# Designing a minibinder for a Bacillota HD-GYP domain protein

The target is an HD-GYP domain-containing protein from Bacillota, and the sequence used here may be a single domain of it.

Target sequence: MRREELYTAALLHDIGKIKLEQGLLSKSGPLTPDEWLAIRRHPPLGVAIVRQMDPETPAGIIGSILYHHERWDGKGYFGLAGADIPVGARVLAVADALDAMISNRPYRPRLSWEEALAEIERNAGTQFDPDLAAGAARYLHNIVETRFRTAASCL

The starting design is a 64-residue minibinder: MKLEILARDPDDPDIYWALNLETGNVFPVLNLPEAIAQFAPENQETIRRVIREYDERVAAEAAQ

Predicted complex (target, then binder):
């Protein structure tokens, strides 16, 4: 999956949540079977929305949206585990988590790059594909080292 | 994976709902070549076969 397609998939993956009833996501207490079904439908609803907005969206991106809530350990929405999860979705899971960690949110400042690195490493083999998490950790490590060397050279 | 197709999605004709016979989990499959290609090769063959068999069964039932 190309980097541009991955970035597009990360931006579009939340579109399906727009179709969920707003009160359902904020409900306290146990969900009914019908409410569980409604929550599980958001990945297919997101796929439908993306295909309507841009019918030419590559199917690999669309497929990645469908499974992006799957966890490497199989505790995700649909229970796919390990290599049974399509590779694009495993990549998207890491990219989405990284984007969420390093972006400012209304209720939380962004994590530092060092904090994001630690979070990726802590969740390798559970939430994330361990090989993809290791690759992301190497990428983050290089960013941290470059930032450190640049700061040191200004002394 | 060992799979059986339970139904097509009522809102998206390219989505098939599959049962994993080994785990009991139900999950959607997007029946488009590039989406199927994201699975491991052995799972790609299984997915294509069970979707084809499902579609053939439905077509045969409709012809009756």
């Amino acid at each position: 999956m190309r980097r541009e397609e991955l970035y597009t998939a990360a931006l579009l993956h939340d579109i399906g949540k727009i179709k969920l009833e707003q009160g359902l996501l904020s409900k306290s207490g146990p969900l009914t079977p019908d409410e569980w079904l409604a929550i599980r439908r958001h990945p297919p609803l997101g796929v439908a929305i993306v295909r309507q907005m841009d019918p030419e969206t590559p199917a690999g991106i669309i497929g990645s949206i469908l499974y992006h809530h799957e966890r490497w350990d199989g505790k995700g929405y649909f229970g796919l585990a390990g290599a049974d999860i399509p590779v694009g979705a495993r990549v998207l899971a890491v990219a989405d988590a990284l984007d969420a960690m390093i972006s400012n949110r209304p209720y939380r400042p962004r994590l530092s790059w060092e904090e994001a690195l630690a979070e990726i490493e802590r969740n390798a083999g559970t939430q994330f594909d361990p090989d993809l998490a290791a690759g992301a950790a190497r990428y983050l490590h290089n960013i941290v080292e470059t930032r450190f060397r640049t700061a040191a050279s200004c002394l | 994976m060992k799979l059986e197709i339970l139904a097509r999605d009522p809102d998206d004709p390219d989505i098939y709902w599959a049962l994993n016979l080994e785990t009991g989990n139900v999950f959607p499959v997007l029946n488009l070549p590039e989406a199927i290609a994201q699975f491991a090769p052995e799972n790609q063959e299984t997915i294509r076969r069970v979707i084809r068999e499902y579609d053939e069964r439905v077509a045969a039932e409709a012809a009756q």

The site on the target combines two helical stretches with neighboring loop residues. One stretch presents R41, P44, L45, V47, A48, R51 and Q52, and the other A59, G60, I62, G63, L66 and Y67. The loops add F78, G79, L80, A83, D84 and P86.

Every structure and outcome here comes from computer prediction, not from an assay. Each mutant is built on the current lead, meaning the best design so far, and is compared with it. Substitutions always refer to the binder.

## The binder's first helix and third strand

A35F replaces a small alanine in the binder's first helix with an aromatic ring. The starting design has no reliable modelled position on the target, so A35 has no contacts to list. Under A35F, the predicted affinity moves downward. The mutant is not reliably placed either, which leaves the drop unexplained, and the starting design remains the current lead.

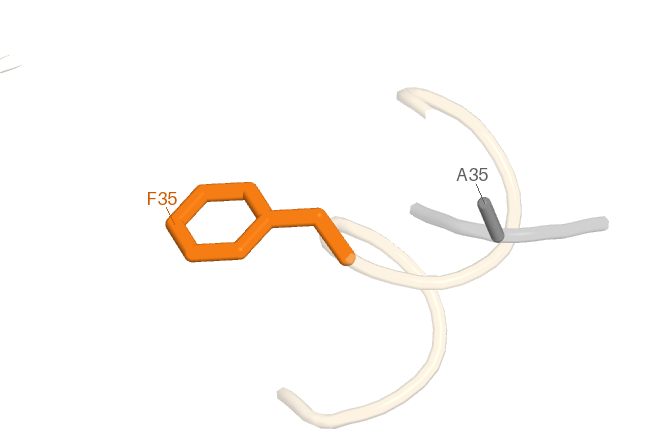
A35F with the old binder laid onto the new pose, the old side chain in gray and the new one in orange; target residues are blue in these close-ups, but none is near enough to appear here. Throughout, dashed lines are the polar contacts of just the one model drawn; the text goes by what most predictions agree on, which may be fewer bonds.

F27W enlarges an aromatic residue in the third strand, again with no known contacts beforehand. Relative to the current lead, F27W makes a roughly equivalent predicted binder of the target. W27 rests against the target's Y67, F78 and L80, a nonpolar patch that suits a large ring. These contacts bring no clear advantage, and the substitution is not kept.

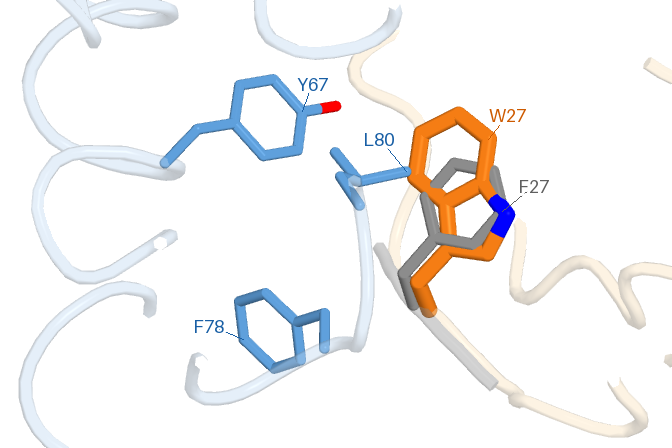
F27W with target residues Y67, F78 and L80.

L30R puts a long, positively charged side chain in the same strand, in place of a leucine whose partners cannot yet be assigned. All told, the L30R mutant is predicted to bind more weakly. It finds no dependable docking position, so contacts offer no explanation. L30 stays.

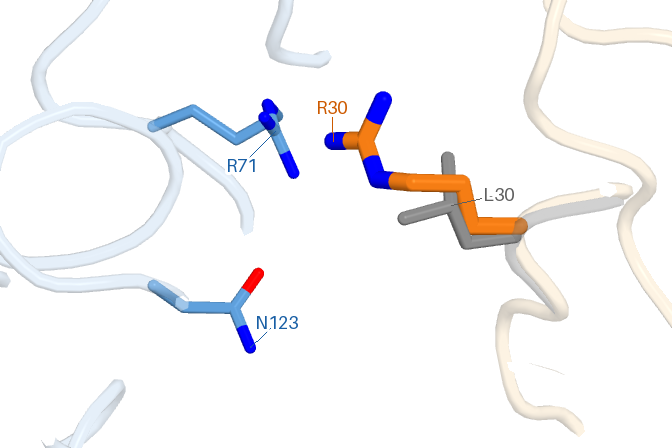
L30R with target residues R71 and N123, the old binder laid onto the new pose.

## The loop between the first two strands

D9F swaps an acidic loop residue, which has no established target contacts, for a hydrophobic ring. When D9F goes into the binder, predicted affinity for the target rises. The complex now takes on a defined arrangement, with F9 lying against the target's P44 and L45. A phenyl ring can cover these nonpolar side chains as a carboxylate cannot, which probably helps anchor the loop. The D9F mutant becomes the current lead.

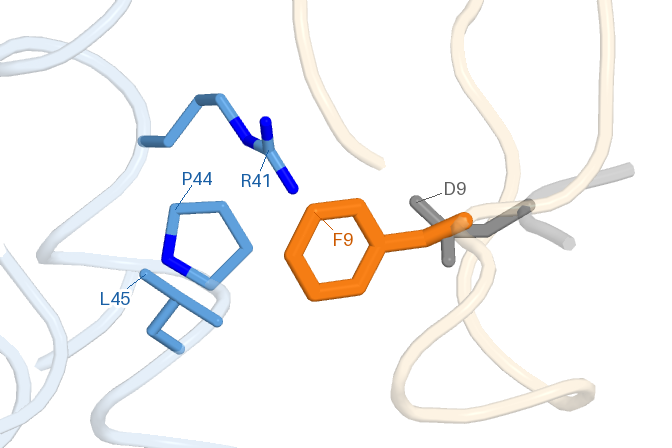
D9F with target residues R41, P44 and L45.

F9Y/D12Q changes two positions in this loop. In the current lead, F9 covers the target's P44 and L45, while D12 touches A48 and forms a salt bridge with R51. The modelled interaction of the F9Y/D12Q mutant loses a great deal of strength, and the binder no longer settles in one place. Tyrosine adds a hydroxyl at a nonpolar contact, and glutamine removes the charge that pairs with R51. Either could be responsible, and neither is kept.

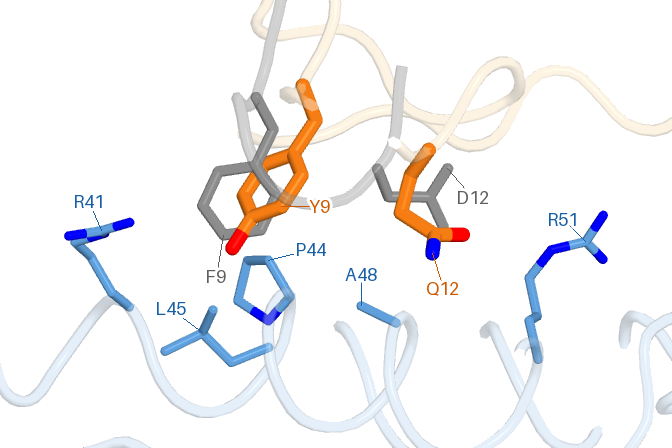
F9Y/D12Q with target residues R41, P44, L45, A48 and R51.

D11A trims away an aspartate that makes a salt bridge with the target's R41 and leans on L45. The result for D11A is a large loss of predicted affinity, with no trustworthy pose left. Alanine cannot pair with arginine and offers less surface to L45, so the loop likely depends on an acidic side chain here. D11 is retained.

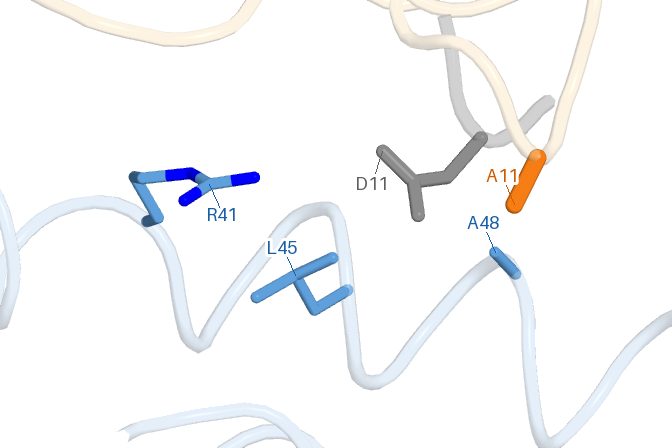
D11A with target residues R41, L45 and A48.

## The strands and their neighbors

I15V shortens a second-strand residue that sits against the target's P44 and V47. Under I15V, the computed affinity moves downward. V15 only grazes P44 and no longer reaches V47, and the binder's D12 also loses its contact with the target's A48. The extra carbon of isoleucine seems to fill this hydrophobic space and may help seat the adjacent loop. I15 stays.

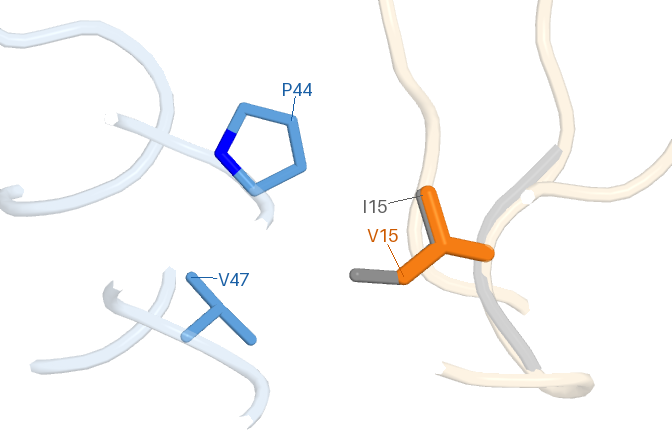
I15V with target residues P44 and V47.

P28V replaces a third-strand proline that nestles among the target's L66, Y67 and F78 and makes a backbone hydrogen bond to Y67. Relative to the current lead, P28V makes a far poorer predicted binder, one the model cannot dock with confidence. Valine is similar in size and also nonpolar, so the likely issue is the loss of proline's ring shape and backbone restraint. The substitution is dropped.

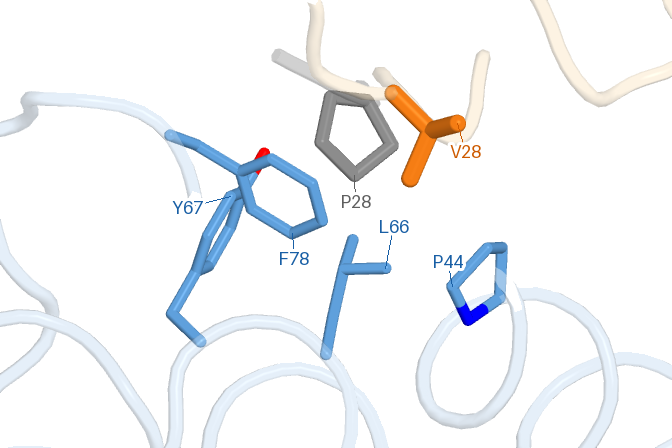
P28V with target residues P44, L66, Y67 and F78.

F9D/L30Y returns position 9 to aspartate and puts a tyrosine in the third strand. Beforehand, F9 contacts the target's P44 and L45, and L30 lies against R51 and I62. All told, the F9D/L30Y mutant is expected to bind much more weakly, and it has no well-defined position. Undoing D9F could account for this alone, so the mutant says little about tyrosine at position 30. The current lead is unchanged.

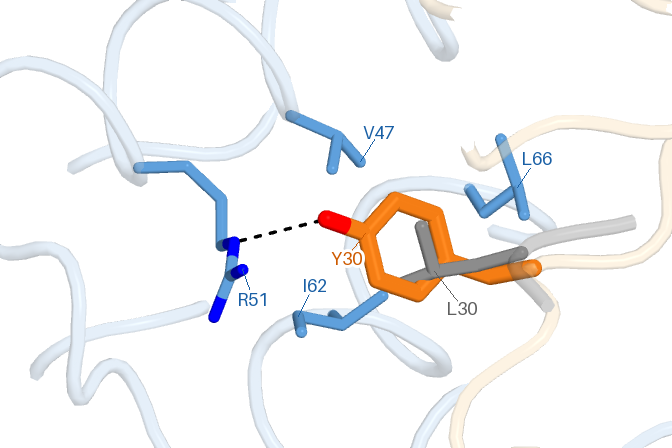
The L30Y substitution of F9D/L30Y, with target residues V47, R51, I62 and L66.

E34K reverses the charge of a first-helix residue that only brushes the target's A59. With E34K in the binder, predicted affinity holds about level. K34 makes the same glancing contact, which suggests a position at the rim of the interface where charge matters little. E34 remains.

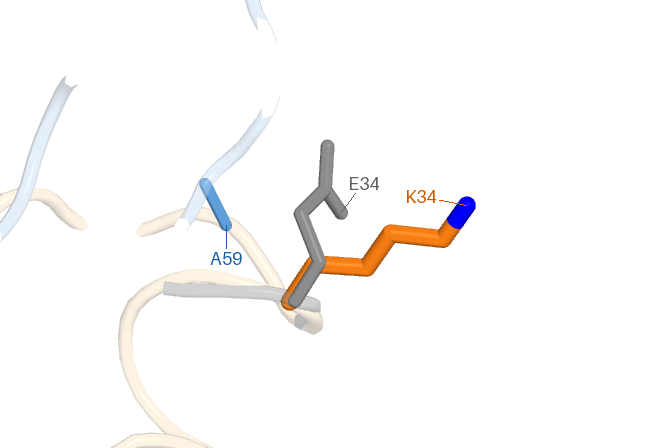
E34K with target residue A59.

P28A puts a smaller side chain in place of the proline that contacts the target's L66, Y67 and F78. The modelled interaction of the P28A mutant loses much of its strength against the current lead, and its placement becomes uncertain. Alanine should not crowd the site, so this points to lost ring contacts or a looser backbone. P28 is kept.

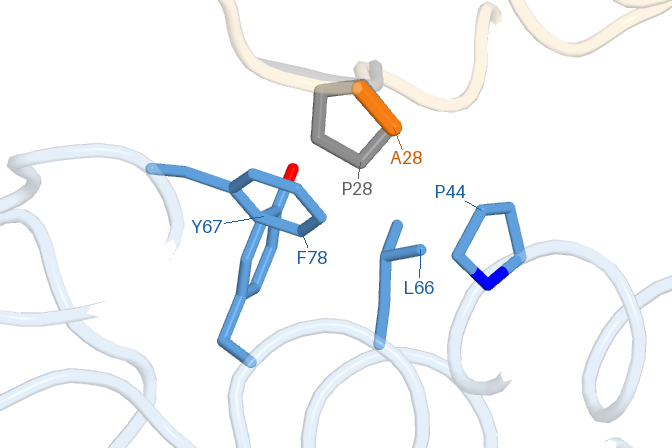
P28A with target residues P44, L66, Y67 and F78.

F27M/P28F alters two adjacent strand residues. F27 normally lies on the target's F78 and L80, and P28 on L66, Y67 and F78. For F27M/P28F, the prediction is a large affinity loss, with no credible docked arrangement. Removal of the proline may be enough, given the single substitutions at that position, but the effect of M27 cannot be separated out. Neither change is carried forward.

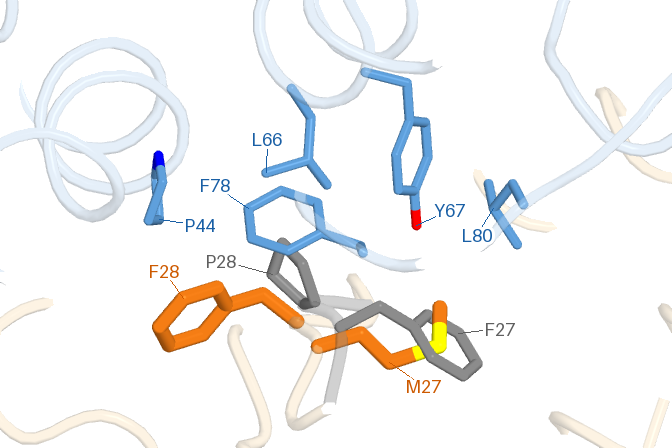
F27M/P28F with target residues P44, L66, Y67, F78 and L80.

P28M offers a longer, flexible hydrophobic side chain to the same L66, Y67 and F78 cluster that the proline touches. Under P28M, the predicted affinity moves sharply downward, and the pose is again unresolved. Smaller, similar-sized and larger nonpolar residues all fall short here, which suggests that proline's geometry matters more than hydrophobicity alone. The D9F mutant is still the current lead.

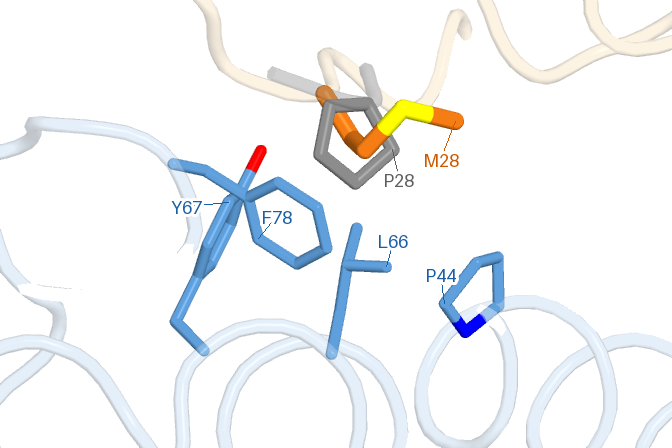
P28M with target residues P44, L66, Y67 and F78.

## The first helix

A35H introduces a polar ring where alanine makes only marginal contact with the target's A59. Relative to the current lead, A35H makes a better predicted binder. H35 both rests against the target's Y67 and hydrogen bonds to it, a pairing that plausibly explains the gain. Phenylalanine cannot make that hydrogen bond, although A35F is tested only in the starting design, so the comparison is indirect. A35H joins D9F in the current lead.

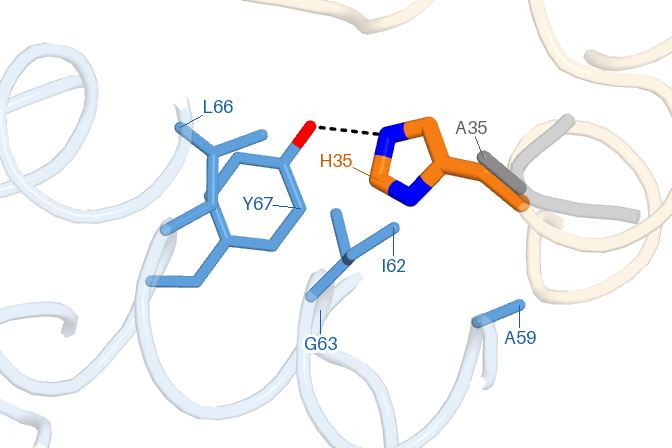
A35H with target residues A59, I62, G63, L66 and Y67.

E34D shortens the neighboring glutamate, which skims the target's A59, while keeping its charge. All told, the E34D mutant is predicted to bind about as well as the current lead. D34 still just reaches A59. Elsewhere, the binder's Q38 gains a contact with A59 and its N25 loses one with the target's F78. As with lysine, the side chain at this position seems to matter little, and the substitution is not adopted.

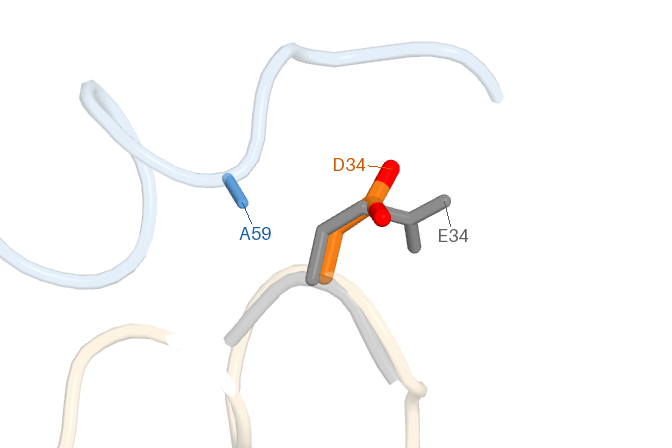
E34D with target residue A59.

## The acidic loop and flanking strands

D12P places a proline in the loop, where aspartate touches the target's A48 and pairs with R51. When D12P goes into the binder, predicted affinity falls steeply. P12 keeps the A48 contact but cannot form the salt bridge. Other binder residues also let go of the target: D11 of L45, I15 of V47 and N25 of F78. The missing charge and a distorted loop may both contribute, and D12 stays.

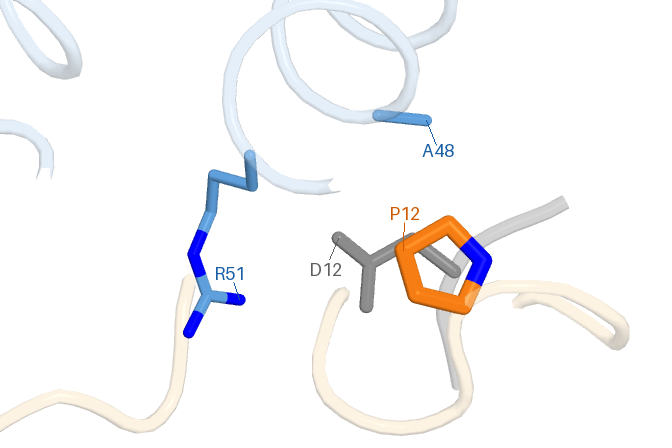
D12P with target residues A48 and R51.

A7E/D11E adds an acid to the first strand and lengthens one in the loop. A7 has no consistent target contact, and in the current lead D11 touches L45 but no longer shows its salt bridge with R41. The modelled interaction of the A7E/D11E mutant gains strength. E11 bridges to R41 while keeping the L45 contact, whereas E7 has no regular partner on the target. The longer reach of glutamate is a plausible cause, but neither substitution is tested alone. Both enter the current lead.

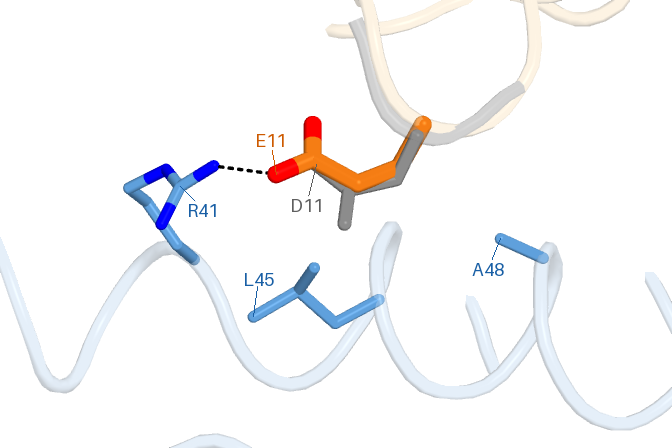
The D11E substitution of A7E/D11E, with target residues R41, L45 and A48.

P28A is now made in this updated design, where the proline touches the target's P44, L66, Y67 and F78 and has its backbone hydrogen bond to Y67. Here P28A gives a loss of predicted affinity, though a smaller one than before. The binder stays docked: A28 retains P44, F78 and the hydrogen bond but gives up the nonpolar contacts with L66 and Y67, while the binder's F9 picks up the target's R41. The substitutions added since the earlier P28A mutant probably help hold the complex together, yet proline still appears to fit best and is kept.

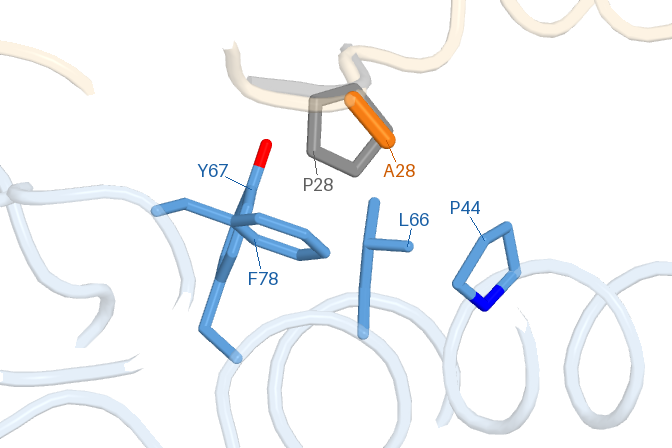
P28A in the updated design, with target residues P44, L66, Y67 and F78.

## The whole interface

The best design overall carries A7E/D9F/D11E/A35H. It is predicted to bind far better than the starting design, and its interface is modelled with confidence.

Final sequence: MKLEILERFPEDPDIYWALNLETGNVFPVLNLPEHIAQFAPENQETIRRVIREYDERVAAEAAQ

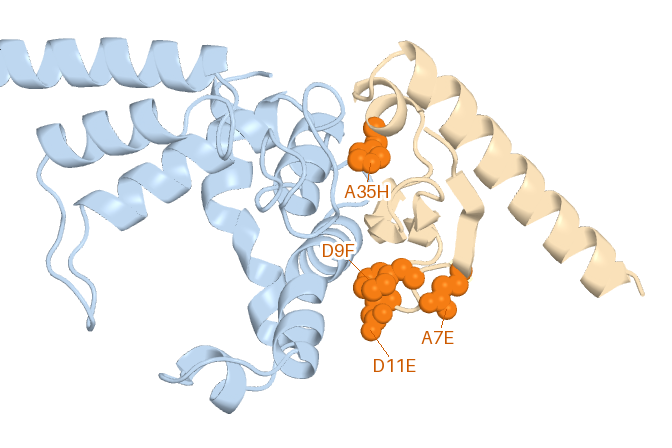
The final complex, with the target in pale blue, the binder in pale orange and the side chains that differ from the start as orange spheres.

Along the target helix from R41 to R51, the predictions favor a hydrophobic center flanked by acids. The binder's F9 covers P44 and L45, and I15 reaches P44 and V47. On either side, E11 pairs with R41, and D12 and D14 pair with R51. The binder's L30 lies against R51 and I62.

Around the target's Y67 and F78, the predictions favor proline at binder position 28, a large aromatic at 27 and a hydrogen-bonding histidine at 35. The binder's W17, N25 and F39 extend this contact surface. Further along, Q38 hydrogen bonds to the backbone of the target's A59, and N43 and the backbone of A40 hydrogen bond to D84. These supporting residues, like D14, are never varied, so their importance is inferred from the model alone.

The changes to avoid, on these predictions, are replacing P28, returning position 9 to aspartate, removing the acid at 11 or 12, and shortening I15. Position 34 tolerates either charge, but neither substitution there offers a predicted gain.